# Minibinder design against a HicB family antitoxin

This site asks a binder to cover nonpolar side chains while accommodating the charged and polar groups beside them, across a surface made of helix, strand and loop. The target is a type II toxin-antitoxin system HicB family antitoxin from Aphanizomenonaceae, possibly a single domain of it.

Target sequence: MLSLEYYLSLKYPMSIYPEEDGGYTVMIPDLPGCMIQGDNLEEAIENINEARELWIETVYCSGKQQIHTKTYQRWFSLDMRKLAINQALSKRNEVELIKDENTGLKMENERLKIEVEKLRMEMVYKRS

Starting binder, 83 residues: MSEEEEFRKIQRKMVRFVAELALAIDLDDIEEVRKSLKKIIELYDEIRRKYGPKPSRREQRLLNELKVRAELAREKIRELERR

In silico complex, binder last:
């Protein structure tokens, strides 16, 4: 049985994006939608740490037991790689559907598809 | 409540609502996705009402994020309705 304290103790990689206006956007890609802003880096890090705890608490306190298996162990496992690959494939498929009439890029798309498929075979992530 | 405290309260609402949406999407739970979408739209409207004609950059970022999340929720609803 895993406690809320256990999930709050987990470490997640984060992405930091400096903004033109001098502020920062920080996100935790492995926790979908967990992002926040700050006016300086110290504030942004404090804000994202608070957001992480709120995100985890919200999901944990929902009362859905299956979340423990899907959410946290999957995010640290090989599922993280599968999630990243599936997101990349989804974006490319959307572009292909919209601009399928562009024959000038077909050969480049086939090369990229081969590379994405190689990454996909190396990683096992479930993606939304 | 200071302007900064009020803004932080709104940010916390967004984090909660988007986390709820992420969970609903992961569970393929259309009713929870609809519920989360409604909350996100209501928060969007609250921000527009409060900061309205001239939102600051940070307020506009919240509006943009909520708009993206609403679009994601609508797409998920369409997906689940096709099943």
């Amino acid at each position: 049985m895993l406690s809320l304290e256990y999930y709050l103790s987990l470490k997640y990689p984060m992405s930091i994006y400096p903004e033109e206006d001098g502020g920062y956007t920080v996100m935790i890609p492995d926790l979908p939608g967990c992002m926040i802003q700050g006016d300086n880096l110290e504030e942004a890090i404090e804000n994202i740490n608070e957001a992480r705890e709120l995100w985890i608490e919200t999901v944990y306190c929902s009362g859905k037991q299956q979340i423990h298996t899907k959410t946290y162990q999957r995010w640290f496992s090989l599922d993280m790689r599968k999630l990243a690959i599936n997101q990349a494939l989804s974006k490319r498929n959307e572009v292909e559907l919209i601009k399928d009439e562009n024959t000038g890029l077909k050969m480049e798309n086939e090369r990229l598809k081969i590379e994405v498929e190689k990454l996909r075979m190396e990683m096992v992530y479930k993606r939304s | 409540m200071s302007e900064e405290e009020e803004f932080r309260k709104i940010q916390r609402k967004m984090v909660r609502f988007v986390a709820e949406l992420a969970l609903a999407i992961d569970l393929d739970d259309i009713e929870e996705v609809r519920k989360s979408l409604k909350k996100i739209i209501e928060l969007y409207d609250e921000i527009r009402r409060k900061y309205g004609p001239k939102p600051s950059r940070r307020e506009q970022r919240l509006l943009n994020e909520l708009k993206v999340r609403a679009e994601l929720a609508r797409e998920k609803i369409r997906e689940l309705e096709r099943r």

All structures and effects on binding described here come from prediction, with no laboratory measurement behind them.

The binder's first helix lies across target Ala51, Leu54, Trp55 and Thr58, while its third helix reaches Met35 and Gln37 on a target strand. Mutations are always in the binder. Each variant is made from, and compared with, the incumbent, meaning the best design so far.

## The target's helical face

The first variant changes leucine 23 to phenylalanine, where the leucine only grazes target Val59 and Ser62. The modelled interface deteriorates. The ring reaches target Trp55, Val59 and Gln65, but the binder shifts, separating its Ala19 from target Thr58 and its Leu27 from target Lys64. The extra bulk probably costs contacts nearby.

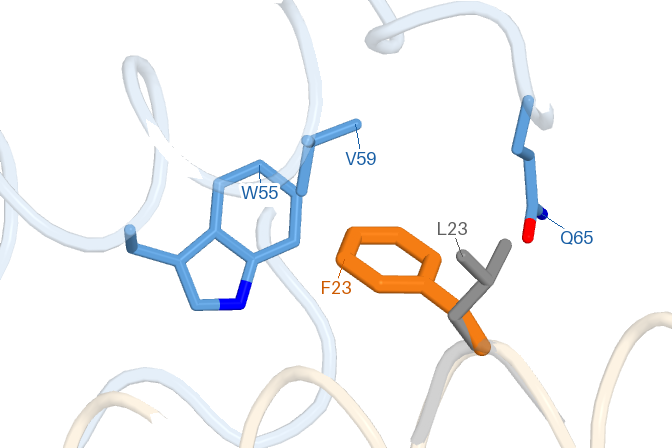
Leucine 23 to phenylalanine near target Trp55, Val59 and Gln65, with the old side chain gray, the new one orange and target residues blue. Here and below, any dashes link polar atoms that lie close in one sampled model; only those that persist from model to model count as bonds in the text.

Four mutations come together next: glutamate 4 to asparagine, arginine 16 to methionine, alanine 19 to tryptophan and alanine 22 to methionine. Glu4 sits near the like-charged target Glu43, and the others rest on target Leu54, on Trp55 and Thr58, and on Pro32, respectively. Computed binding goes down sharply, and no reliable pose emerges. Enlarging two interface alanines may prevent close approach, though no mutation is isolated.

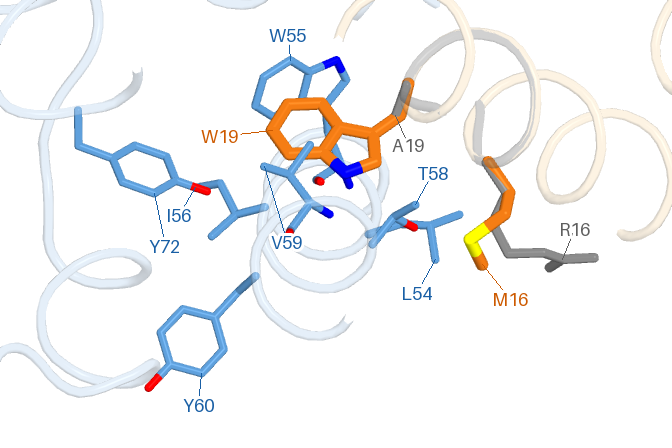
Alanine 19 to tryptophan and arginine 16 to methionine, overlaid on the incumbent's pose near target Leu54, Trp55 and Thr58.

Leucine 23 to isoleucine rearranges the side chain that brushes target Val59 and Ser62. The predicted effect is neutral, and leucine stays. Isoleucine lies against target Val59 and Lys64, and its identical size may make it an even exchange.

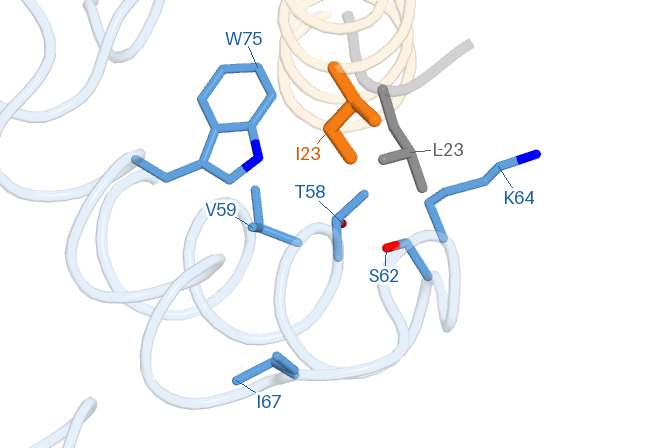
Leucine 23 to isoleucine near target Val59, Ser62 and Lys64.

## The polar rim and the length of helix 1

Glutamine 11 to arginine alters a helix 1 residue that leans on target Ile36. Computed binding goes up, making this the incumbent. Arginine keeps that contact and adds a hydrogen bond to target Asn47 and a salt bridge to Glu50. Its nonpolar stem and charged tip likely suit this boundary between greasy and acidic surface. Elsewhere, binder Arg57 and Arg61 gain salt bridges to target Asp39.

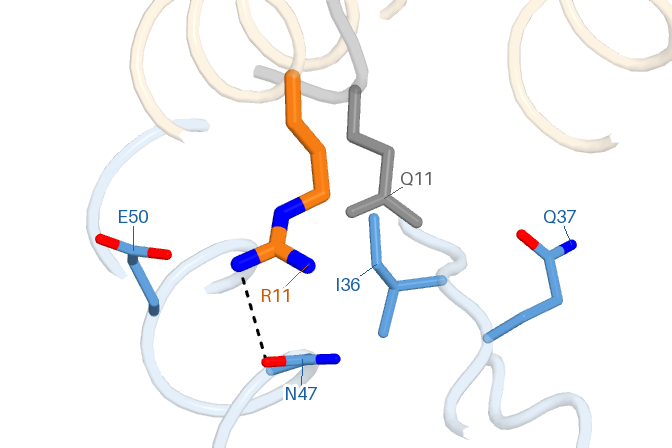
Glutamine 11 to arginine beside target Ile36, Asn47 and Glu50.

In the new incumbent, Leu23 rests on target Lys64 and Ile67, and the next mutation is leucine 23 to arginine. The variant underperforms in silico. Arginine meets target Ser62 instead, the pose moves, and binder Leu27 leaves target Lys64. A long cation may be awkward so near a lysine.

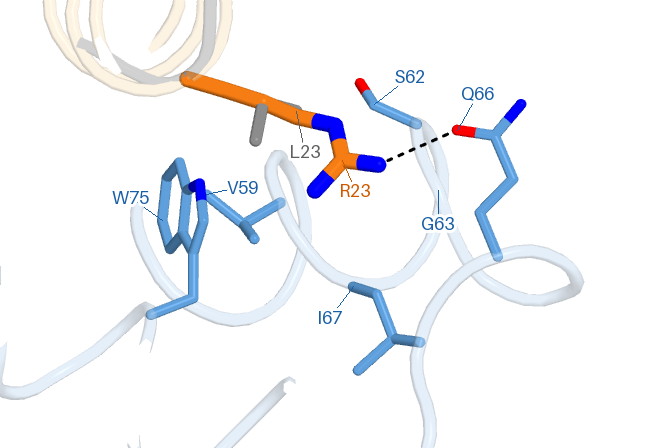
Leucine 23 to arginine near target Val59, Ser62 and Ile67.

Another variant combines arginine 11 to leucine, arginine 16 to serine, leucine 23 to methionine and glutamate 65 to tryptophan. Arg11 contacts target Ile36, Asn47 and Glu50, while Arg16 skims Leu54 and Thr58. Leu23 touches target Lys64 and Ile67, and Glu65 touches Met35. The predicted effect is strongly negative. In a shifted pose, Met23 meets target Ser62 and Gln65, Trp65 covers Gly33 and Met35, and Leu11 retains only Ile36. Losing the polar bonds of Arg11 plausibly contributes.

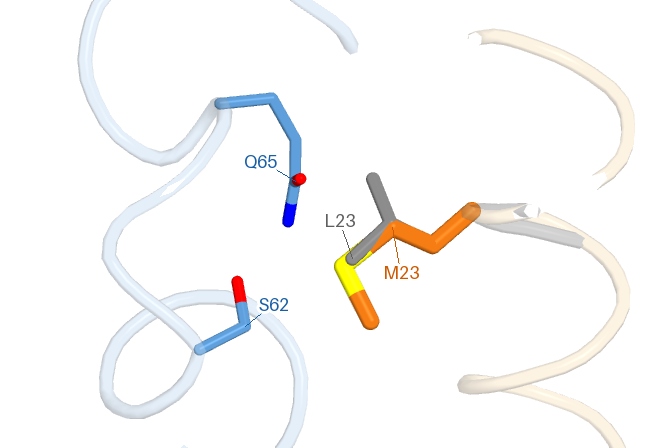
Leucine 23 to methionine near target Ser62 and Gln65.

Methionine 14 to isoleucine, valine 15 to leucine, alanine 22 to leucine and aspartate 29 to asparagine follow as a set. Met14 and Asp29 lightly touch target Ile36 and Lys64, respectively, while Val15 sits on Ala51 and Leu54, and Ala22 on Pro32. Computed binding goes down. Leu15 spreads onto target Ile36 and Glu50, Leu22 moves to Gly33, and Ile14 and Asn29 make no lasting contact. The binder shifts and its Arg8 loses the salt bridge to target Glu50, perhaps displaced by the two larger side chains.

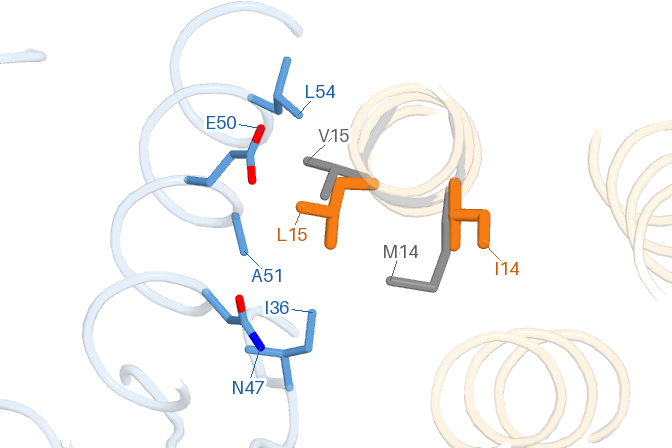
Valine 15 to leucine and methionine 14 to isoleucine near target Ile36, Ala51 and Leu54.

Aspartate 26 to glutamate lengthens an acid in faint contact with target Ile67 and Thr71. The modelled interface is essentially unchanged, so the incumbent stands. Glutamate finds no stable partner, suggesting that neither acid contributes much.

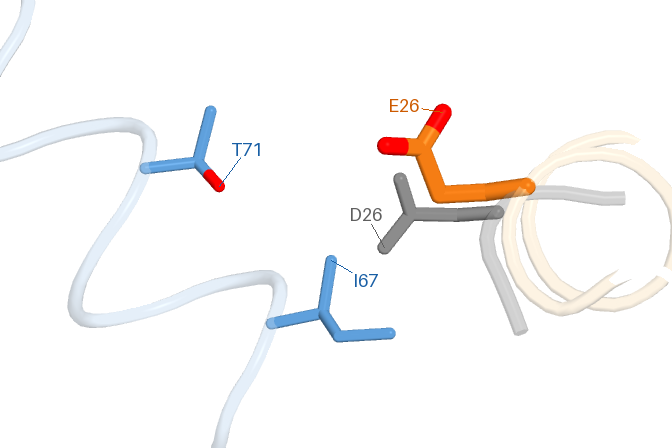
Aspartate 26 to glutamate near target Ile67 and Thr71.

Alanine 19 to lysine replaces the methyl group nestled against target Trp55 and Thr58. The modelled interface deteriorates severely, leaving no dependable pose. There is probably too little room for a long side chain, and burying its charge would add to the cost.

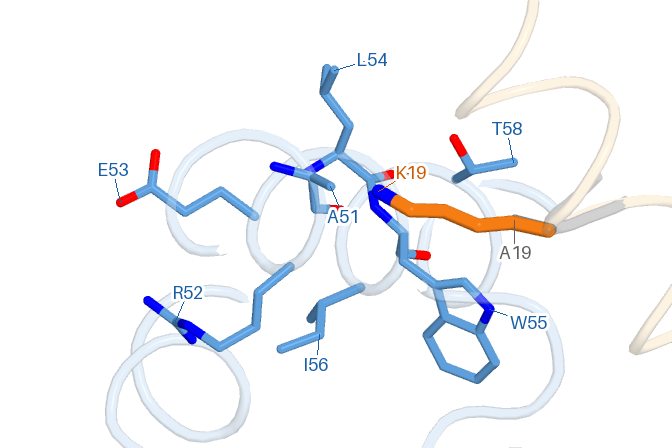
Alanine 19 to lysine, overlaid on the incumbent's pose near target Leu54, Trp55 and Thr58.

The next set is arginine 11 to lysine, leucine 23 to aspartate, arginine 61 to valine and glutamate 65 to glutamine. Arg11 engages target Ile36, Asn47 and Glu50, and Leu23 meets Lys64 and Ile67. Arg61 pairs with target Glu19 and Asp39 and lies on Gln37, while Glu65 touches Met35. The variant underperforms badly in silico and cannot be placed with confidence. Both contacting helices change at once, so the cause is unresolved.

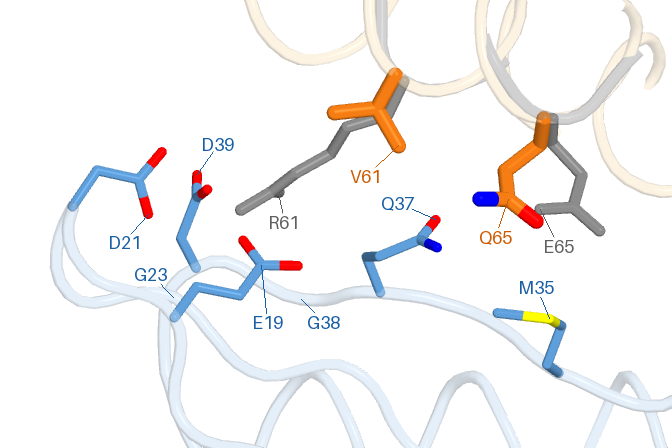
Arginine 61 to valine and glutamate 65 to glutamine, overlaid on the incumbent's pose near target Glu19, Met35, Gln37 and Asp39.

## Target Lys64 and the middle of the site

One variant brings aspartate 26 to histidine, glutamate 32 to aspartate, glutamate 65 to valine and valine 68 to glycine. Asp26 grazes target Ile67 and Thr71, Glu32 in helix 2 grazes Lys64, Glu65 rests on Met35, and Val68 has no consistent partner. The predicted effect is positive, and all four carry forward. His26 lies against target Lys70 and Asp32 forms a salt bridge with Lys64, while Val65 just brushes Gln37 and Gly68 stays out of contact. The new ion pair is a plausible contributor, but the credit cannot be divided.

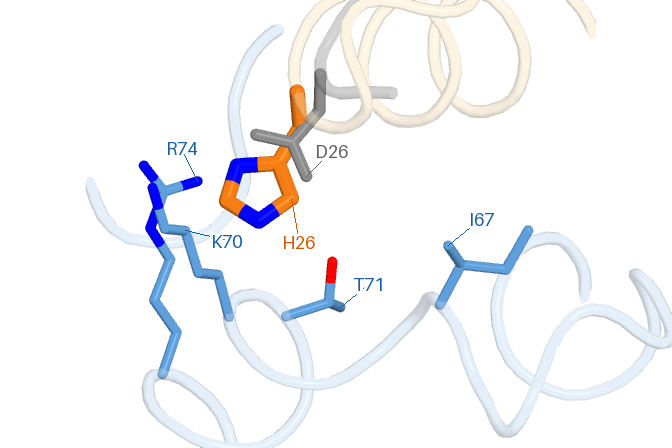
Aspartate 26 to histidine near target Ile67, Lys70 and Thr71.

Arginine 8 to glutamine, arginine 12 to glutamate, valine 18 to tryptophan and histidine 26 to arginine are then tested together. Both arginines pair with target Glu50, and Arg12 also touches Leu54. Val18 sits on target Gly33 and His26 on Lys70. Computed binding goes down steeply. Trp18 stays on target Gly33 and Arg26 pairs with Asp79, but the pose shifts and binder positions 8, 11 and 12 all lose their salt bridges to target Glu50. Stripping positive charge from around that acid likely matters.

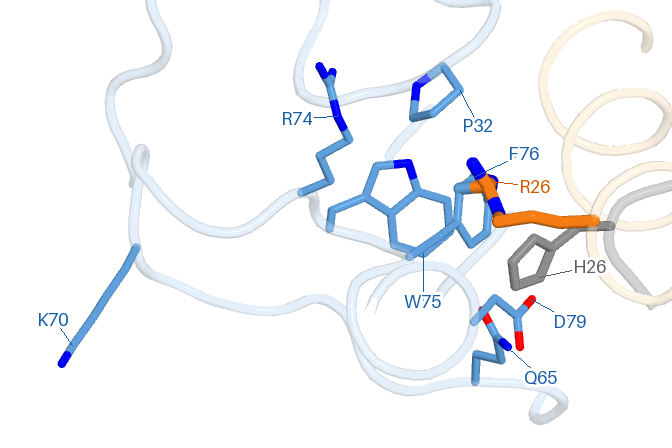
Histidine 26 to arginine near target Lys70 and Asp79.

Arginine 16 to tyrosine puts a ring where the arginine lies along target Leu54. The predicted effect is markedly negative. Tyrosine contacts target Thr58 instead, and the binder moves. A rigid ring may fit less easily than a flexible chain, though the contacts do not explain so large a drop.

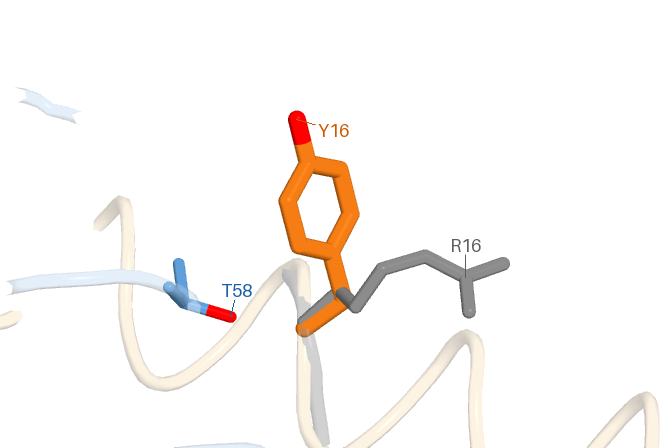
Arginine 16 to tyrosine beside target Thr58.

Alanine 19 to phenylalanine returns to the contact with target Trp55 and Thr58. The variant underperforms by a wide margin in silico, with no trustworthy pose. Since an uncharged ring fares as poorly as lysine, and the tryptophan-containing set also lost its pose, size is the likeliest common cause.

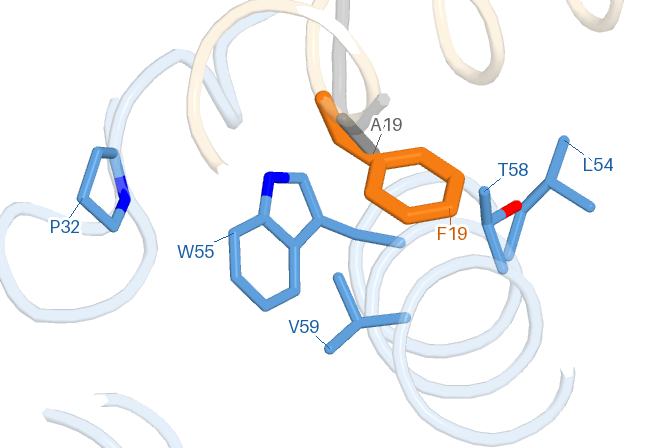
Alanine 19 to phenylalanine, overlaid on the incumbent's pose near target Pro32, Trp55 and Thr58.

Leucine 23 to glutamate introduces an acid where leucine now only skims target Val59, Ser62 and Thr71. Computed binding holds about level, and leucine is kept. Glutamate hydrogen bonds to target Ser62 and Gln65 and lies against Lys64. Those bonds may merely repay the cost of shedding water. The position seems to accept different chemistries at moderate size more readily than the larger phenylalanine or arginine.

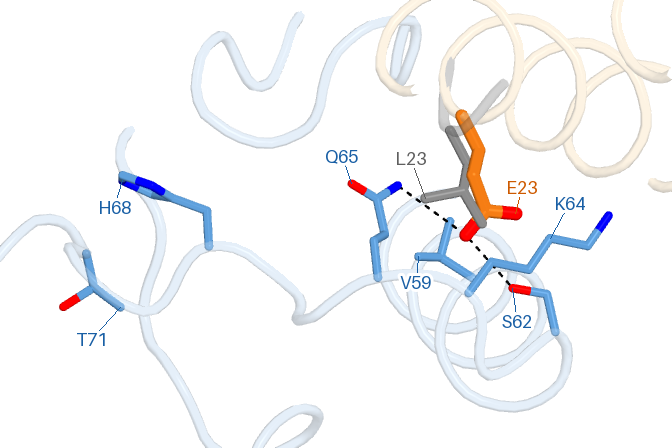
Leucine 23 to glutamate near target Ser62, Lys64 and Gln65.

## Helix 3 and the target's strands

Arginine 61 to phenylalanine replaces a residue that forms salt bridges with target Glu19 and Asp39, hydrogen bonds to the Gly22 backbone and touches Gln37. The modelled interface improves, and the variant becomes the incumbent. The ring settles across target Thr25, Met35, Ile36 and Gln37, and binder Arg69 gains contact with target Gly33. Covering this strand surface is apparently worth more than the arginine's ion pairs, which compete with water.

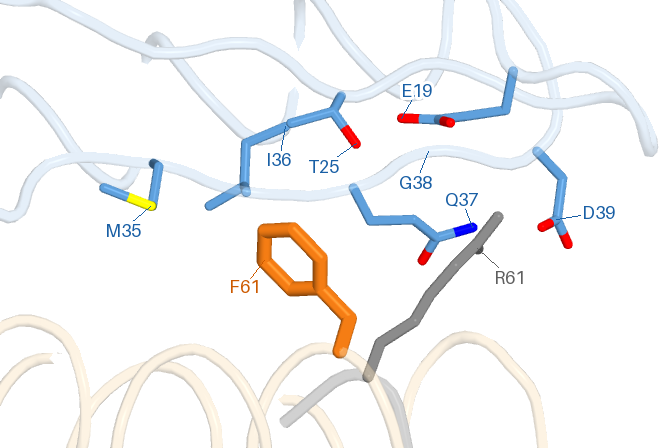
Arginine 61 to phenylalanine near target Thr25, Met35, Ile36 and Gln37.

Arginine 69 to tyrosine changes the helix 3 residue resting on target Gly33. Computed binding goes down. Tyrosine touches target Pro32, Gly33, Phe76 and Ala84 and hydrogen bonds to the Gly33 backbone, while binder Ala22 and Ile25 also reach target Phe76. The pose shifts, and the added contacts do not explain the decline.

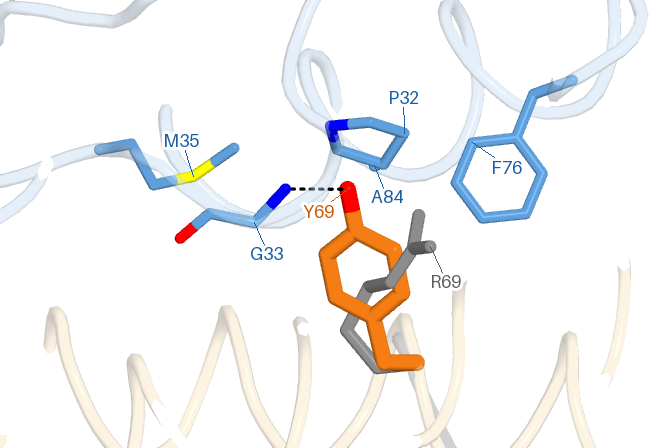
Arginine 69 to tyrosine near target Pro32, Gly33, Phe76 and Ala84.

## What the target wants

The best design overall is the variant that introduces Phe61, which also carries Arg11, His26, Asp32, Val65 and Gly68. It far outperforms the start in silico, and its interface is predicted with confidence.

Final binder: MSEEEEFRKIRRKMVRFVAELALAIHLDDIEDVRKSLKKIIELYDEIRRKYGPKPSRREQFLLNVLKGRAELAREKIRELERR

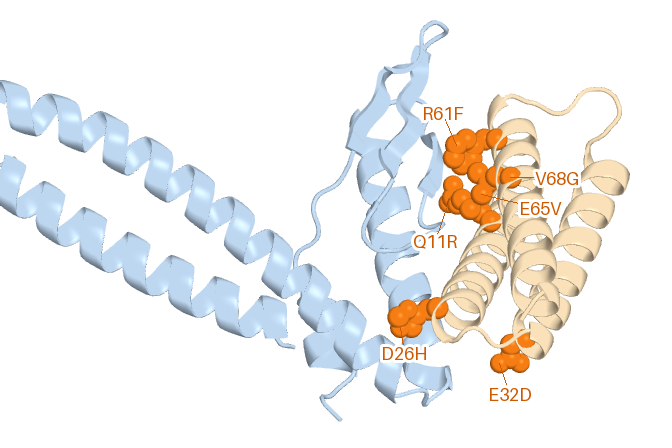
The whole final complex, with the target pale blue, the binder pale orange and side chains that differ from the start as orange spheres.

The predictions favor a close-fitting helix 1, with compact binder residues Val15 and Ala19 against target Ala51, Leu54, Trp55 and Thr58, and Val18 and Ala22 over the loop at Gly33 and Pro32. The evidence for staying small is clearest at position 19. Binder arginines 8, 11 and 12 surround target Glu50, with Arg11 also bonding to Asn47, and Arg16 is best left on target Leu54.

On helix 3, the predictions favor phenylalanine at binder position 61 over the target strands, while Arg57 pairs with target Asp21 and Asp39. Binder Asp32 offers target Lys64 an opposite charge, though its benefit is seen only in combination. Binder position 23 accepts leucine, isoleucine or glutamate.

The changes to avoid, by these predictions, are large side chains at binder positions 19 and 23, tyrosine at 16 or 69, and probably any loss of positive charge around target Glu50. Extra contacts that come with a shifted pose bring no computed gain at this site.